# Fitting a minibinder to a bacterial globin

The surface we are looking at belongs to a globin from Gammaproteobacteria. It is built from several helices and the loops beside them, and it mixes aromatic and aliphatic side chains with a number of lysines and arginines. Across it lies a helical minibinder of 69 residues, which makes contact mainly through its third and fourth helices.

Here is the target: MNTPPDLDTPQNIDSFVASFYEKLLKDEVMAPVFLQDANIDVSAHLPTISLYWQKMLWGDRQYDTNMMKKHRVINVRSRFKTIHYQRWIGYFEQTAGESFAGEYTEKALRIANSVIHNMQSRMMDAGVANVS

And here is the starting binder: SEFLAEFDERGFSEEDKETIRDILEEFGGDEDYVRMVVNVTREENPDLDRDEKLDFAEIMLEIFFPEAN

Co-folded model of the target and the binder:
């Protein structure tokens, strides 16, 4: 059995991100959150998302690009309910488990799970105010 | 503030707290979101500088709430 690739090259991260978002956008529960509410061309964002994962996983890799240097004043407003977070992490784990392995893959899984856990905790803490 | 004081007890320097304050301002005062950013970056990427922590916070927001346009 061939050893699956790790998230230790830009190309492998690009592949992971593309596969992950393809799954999200095919899911009838997840797609409306990205397409309807955000009105965004996801394919145009994938290169930026891949560069951010490189930063998070490797820490020392910098591209000389015009990355998100402008600070945004954003009222963080969760459009996601518990089911969205559960499906998000499910697809993330599926994508990693299907085609990837290694220390950076495990680090990506730890980061993603920690973020989702923290975001779900916010939902539970405010759950009485969150109605569909 | 009581939020920043929370980090005194966790051993954050004054420079670190200034970074946390900057992130908090950038993200509309959302203390729970900023606490998540601080917790995850400290556990997984403890050597990030100020700008890299702001980038991490932006990345997580873009994953869930991409900007329209």

All the structures, and the effect of every mutation, are computed predictions rather than measurements. We compare each mutant with the parent, meaning the best design so far, and every mutation is in the binder.

## 1. E52Q

We begin in helix 4, where the binder's E52 only grazes the target's G59. Glutamine keeps its shape and removes its charge.

The mutant ranks about level with the parent, which we keep. Q52 rests against target R61 and the binder shifts, picking up contacts such as target Y63 while losing its salt bridge to target R122. The gains and losses may simply cancel.

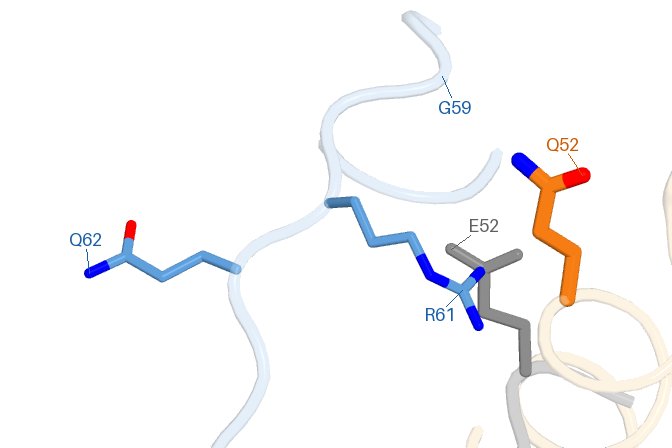
E52Q beside target G59, R61 and Q62, with the old side chain in gray, the new one in orange and target residues in blue. Each close-up shows one of several predicted models, with close polar atoms joined by dashes; the description keeps to bonds found in a majority of the models.

## 2. M36F

In helix 3, M36 lies against the target's V115 and N118. Phenylalanine is also hydrophobic, but it replaces a flexible chain with a ring.

This mutant scores far below the parent. It has no reliably predicted placement on the globin, so we have no new contacts to inspect. Plausibly, a rigid ring cannot follow the contour that methionine bends around.

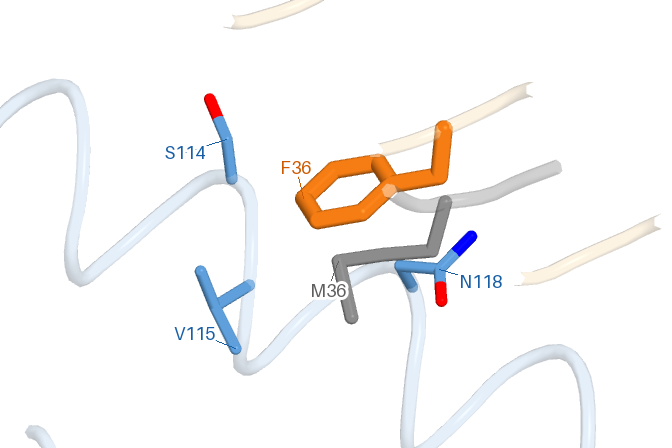
M36F with target S114, V115 and N118.

## 3. E62R

The binder's E62, in helix 4, forms a salt bridge with target R72. Arginine reverses its charge.

The change is predicted to destabilize the complex greatly, and no dependable arrangement emerges. A likely reason is that an attraction has become a repulsion, on a surface already rich in positive charge.

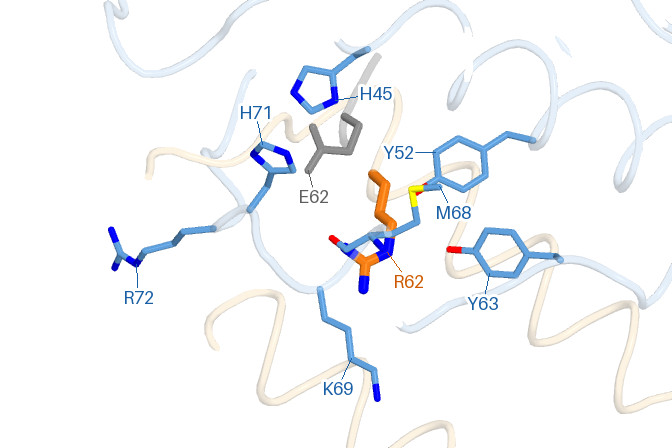
E62R among target residues including Y52, K69 and R72.

## 4. M36Y and E58V

Now take two mutations together. M36, which touches target V115 and N118, becomes tyrosine, and E58, which pairs with target R72 from helix 4, becomes valine.

The pair ranks far worse, and again the binder's position is uncertain. The result echoes the earlier ring at position 36, but valine also removes a charged partner and suits helices poorly, so we cannot divide the blame.

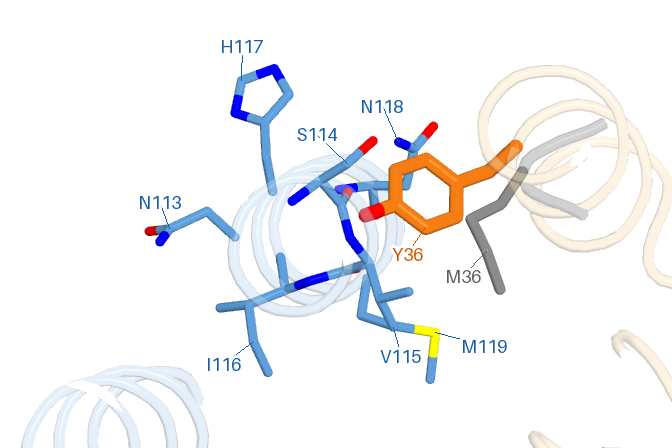
M36Y, laid onto the parent's pose, near target V115, N118 and M119.

## 5. D32F

D32 sits in helix 3 against the target's R122. Here a small acid gives way to a large aromatic side chain.

The mutant far outperforms the starting design in silico and becomes our parent. F32 keeps the contact with target R122 and also reaches N118. The binder shifts, bringing its V40 onto target I111, its E44 onto target K107 and its E52 onto target R61, while a few other contacts lapse. The ring probably helps by covering more of the target helix, since arginine offers both a flat face and a hydrocarbon stalk to lie against.

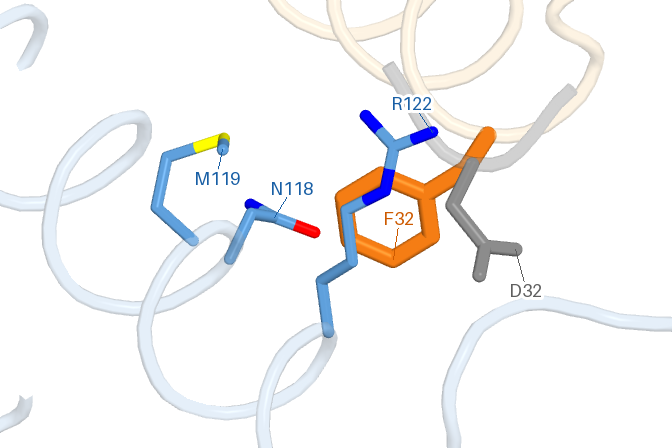
D32F with target N118, M119 and R122.

## 6. F27I

With F32 in place, we move to helix 2, where F27 brushes the target's V73, I74 and V76. Isoleucine is smaller and branched.

It ranks worse than the parent. I27 retains only a faint contact with target I74, which suggests that the ring's reach is useful even where its contacts are light.

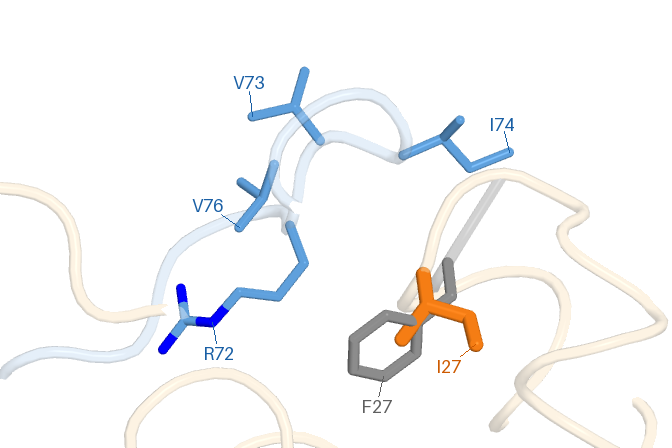
F27I near target V73, I74 and V76.

## 7. I59M

I59, in helix 4, nestles against target Y52, K55 and M56. Methionine offers a longer, unbranched chain.

The predicted stability is essentially unchanged, so the parent stays. M59 holds the same partners and adds target M67. This position seems to accept either hydrophobic shape, and an added contact need not bring a benefit.

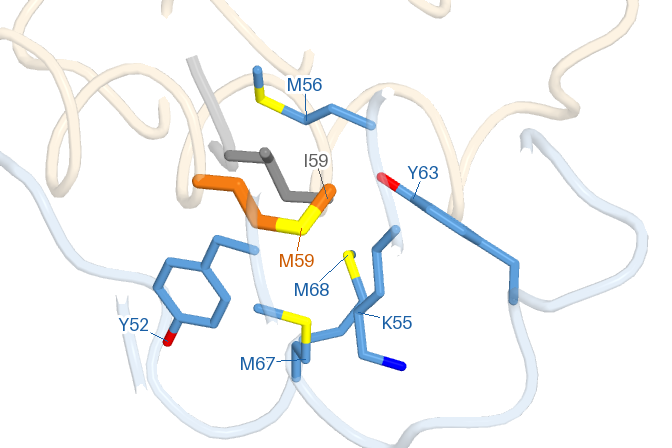
I59M with target Y52, K55, M56 and M67.

## 8. E52W

We return to E52, which in the present parent forms a salt bridge with target R61. This time it becomes tryptophan.

The mutant underperforms in silico. W52 leans on target K55 and D60 instead, and binder contacts with target K107 and R79 disappear elsewhere. Since removing the charge makes little difference in the starting design, the bulk of the ring may matter as much as the lost bridge.

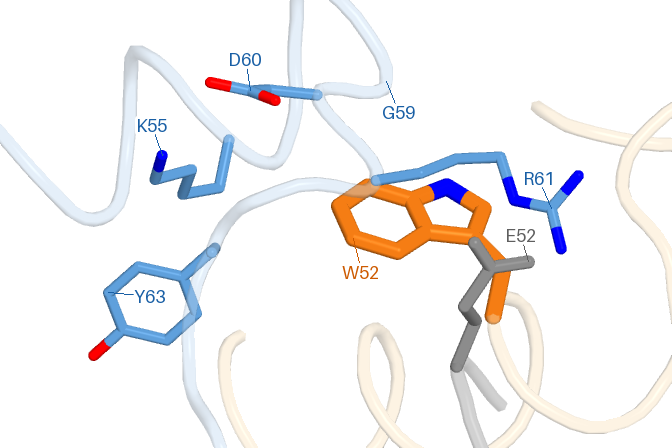
E52W near target K55, D60 and R61.

## 9. E26A and F65S

E26, in helix 2, just skims target V73, while F65, in the loop after helix 4, sits against target V76, S78 and M119. They shrink to alanine and serine respectively.

Together they score below the parent. A26 scarcely reaches target I74, S65 only grazes target R77 and S78, and the salt bridge to target R61 is lost. Removing the ring's hydrophobic cover is the likelier cause, although this mutant does not separate the two mutations.

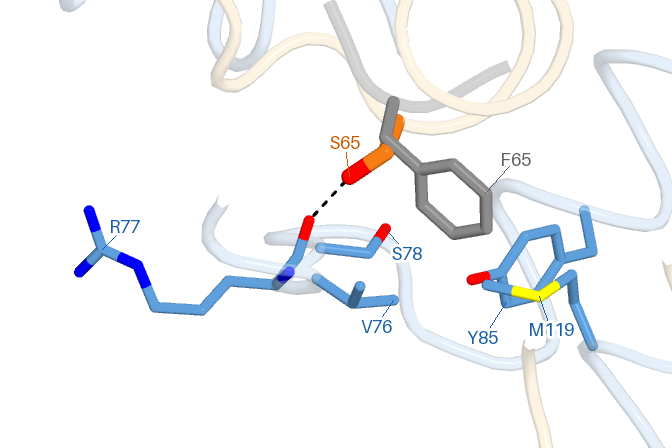
F65S with target V76, R77, S78 and M119.

## 10. E44S

E44, in helix 3, lies along target K107, R110 and I111, making a backbone hydrogen bond to K107 and a salt bridge with R110. Serine is short and uncharged.

We get a large predicted destabilization. Of those partners, S44 keeps only I111, and the binder slides, forming some new contacts but losing its bridge to target R122. Glutamate apparently supplies both the length and the charge that hold this end of the helix in place.

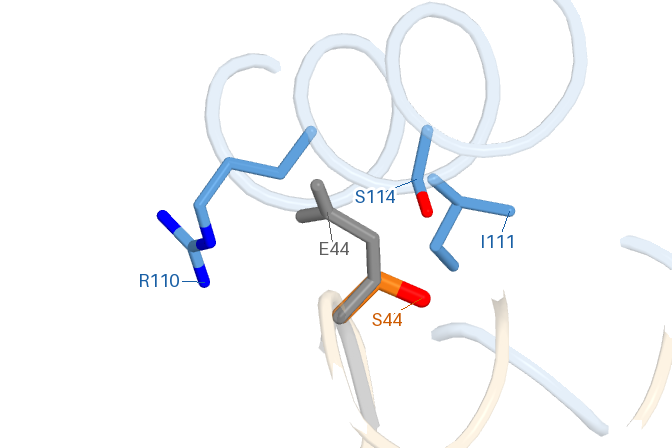
E44S, with the parent laid onto the new pose, beside target R110, I111 and S114.

## 11. M36I and D55K

M36, now touching target V115, N118 and M119, becomes isoleucine. In helix 4, D55, which makes slight contact with target T65, becomes lysine.

The combination ranks far worse. In a shifted pose, I36 trades target V115 for R122, K55 meets target M68, and the binder's F32 leaves target N118. Branching at position 36 could spoil the fit, but the charge reversal could also contribute.

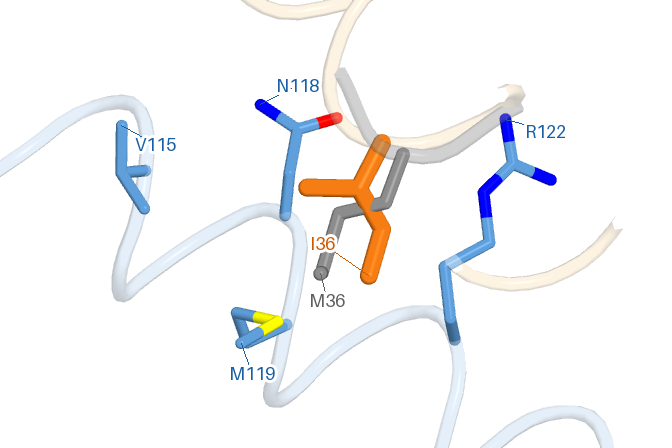
M36I, with the parent laid onto the new pose, near target V115, N118, M119 and R122.

## 12. M60G

M60, in helix 4, is in loose contact with the target's M56 and V115. Glycine removes the side chain altogether.

The mutant scores below the parent. G60 has only a faint contact with target M56. The binder moves toward target R72, and its N45 loses a hydrogen bond to the target's backbone. Glycine may both leave a gap and loosen the helix.

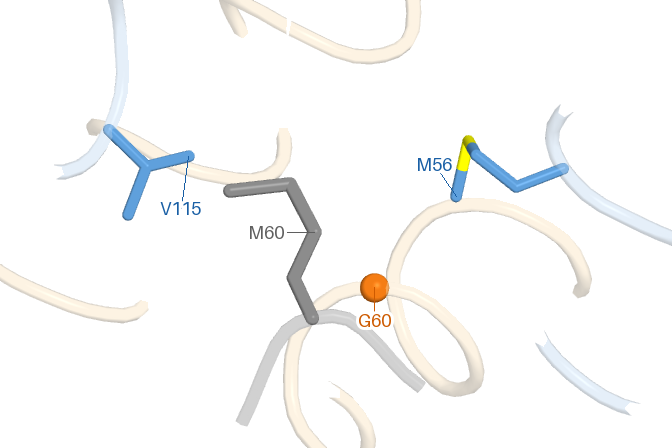
M60G with target M56 and V115.

## 13. F32W and M36R

These positions are a turn apart in helix 3. F32, against target N118 and R122, becomes tryptophan, and M36, against target V115, N118 and M119, becomes arginine.

This mutant underperforms by a wide margin in silico. The binder adopts a different pose, with W32 on target V73, R77 and M119, and both new residues making polar bonds to target D125. R36 also hydrogen-bonds to the target's backbone. These contacts apparently fail to make up for the earlier fit, though we cannot blame either mutation alone.

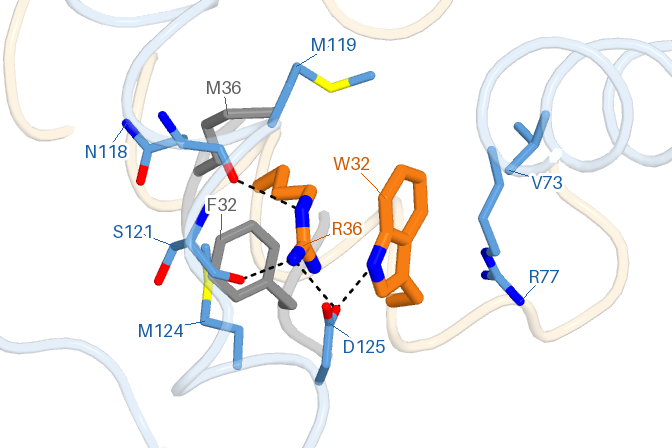
F32W and M36R among target residues including R77, N118, M119 and D125.

## 14. L48Q

L48 lies in the loop between helices 3 and 4, where it hardly reaches target R61. Glutamine makes it polar.

The complex is predicted to be strongly destabilized. Q48 has no consistent target partner, and elsewhere the binder gains contact with target H71 while its E44 loses packing against target K107. That does little to explain so large an effect. Perhaps leucine supports the binder's own loop.

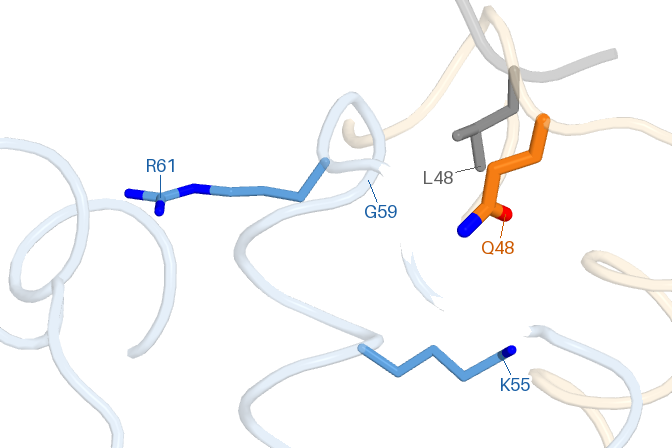
L48Q near target K55, G59 and R61.

## 15. F65R

Here F65 changes on its own. Its ring, resting on target V76, S78 and M119, is replaced by arginine.

The result ranks far worse than the parent. R65 merely brushes target S78 and F80, and as the pose shifts, the binder's Y33 also comes off target V76. Taken with the serine mutant, this suggests that the patch prefers a hydrophobic partner. The nearby target R77 and R79 may make a positive charge especially costly.

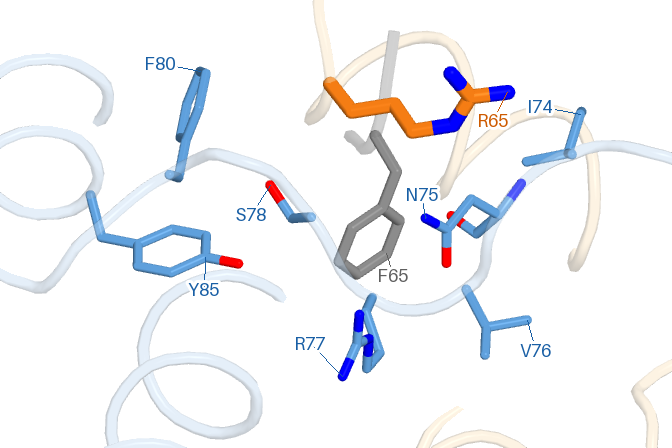
F65R with target V76, R77, S78 and F80.

## 16. N45S

Just after helix 3, N45 hydrogen-bonds to target K107 and to the backbone of target M56. Serine is also polar, but shorter.

The mutant scores far below the parent. S45 stays near both partners but bonds to neither, and the salt bridge to target R61 goes too. Hydrogen bonds depend on distance and direction, and asparagine seems to have the geometry to link these two parts of the globin.

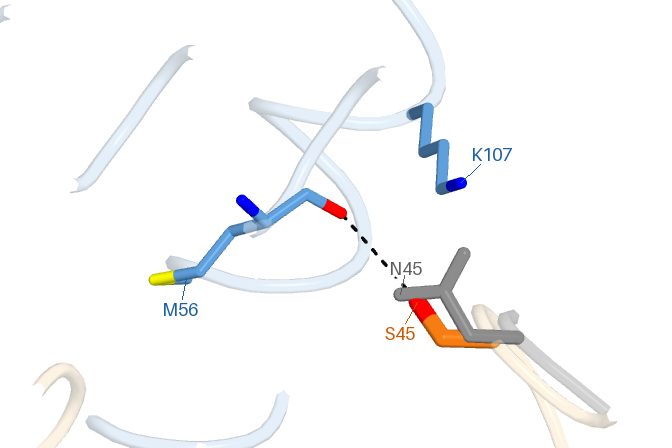
N45S with target M56 and K107.

## 17. M60I and I63V

Both mutations lie in helix 4. M60, loosely touching target M56 and V115, becomes isoleucine, while I63, seated on target Y52, W53 and M56, becomes valine.

The pair is predicted to stabilize the complex, and we carry both forward. I60 sits firmly against target V115, V63 keeps the same partners, and the binder's F64 gains target I116, although the bridge to target R61 is lost. The hydrophobic face probably fits more closely, but neither mutation can take the credit alone.

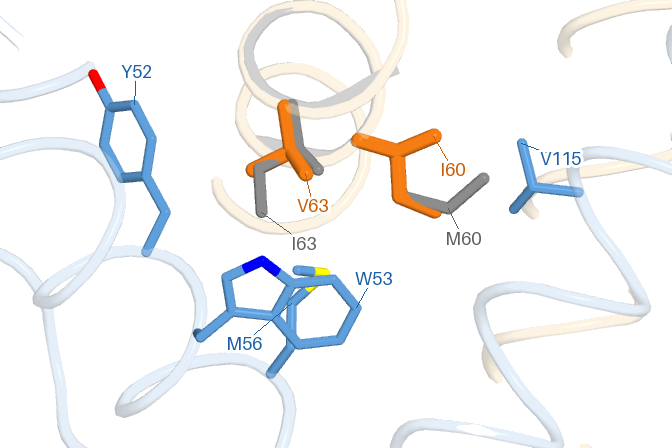
M60I and I63V with target Y52, W53, M56 and V115.

## What this globin wants from a binder

The best design overall carries D32F, M60I and I63V. It ranks far better than the start, and its interface is predicted with confidence.

Here is its sequence: SEFLAEFDERGFSEEDKETIRDILEEFGGDEFYVRMVVNVTREENPDLDRDEKLDFAEIILEVFFPEAN

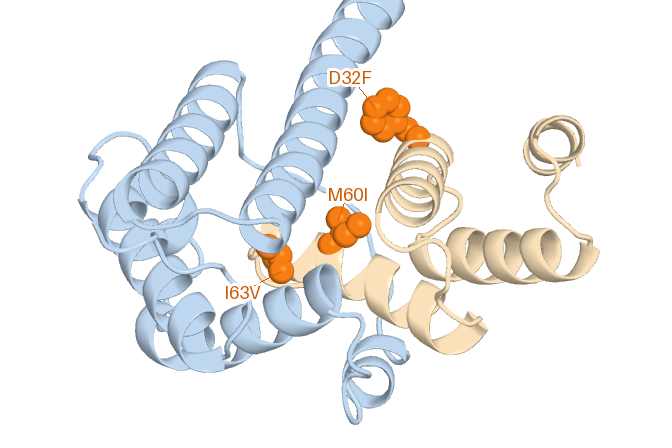
The whole final complex, with the target in pale blue, the binder in pale orange and the side chains that differ from the start as orange spheres.

The predictions favor a closely fitted hydrophobic center. On helix 3, that means phenylalanine at 32, over target N118, M119 and R122, and flexible methionine at 36, against target V115. On helix 4, it means isoleucine or methionine at 59, and isoleucine at 60 paired with valine at 63, together covering target Y52, W53, M56 and V115. The binder's F64 reaches target W53, W88 and I116, although no mutant tests it. Phenylalanines at 27 and 65 are favored beside the target loop that carries V76.

Around this center, the predictions favor polar side chains of particular reach: glutamate at 44 for target R110, and asparagine at 45 for target K107 and the M56 backbone. They also favor keeping leucine at 48, despite its slight contact.

They argue against rings at 36, tryptophan at 52, glycine at 60, arginine at 62 or 65, and shortening 44 or 45 to serine. Several mutants gain contacts and still rank worse, so each new contact has to be weighed against what the rest of the interface gives up.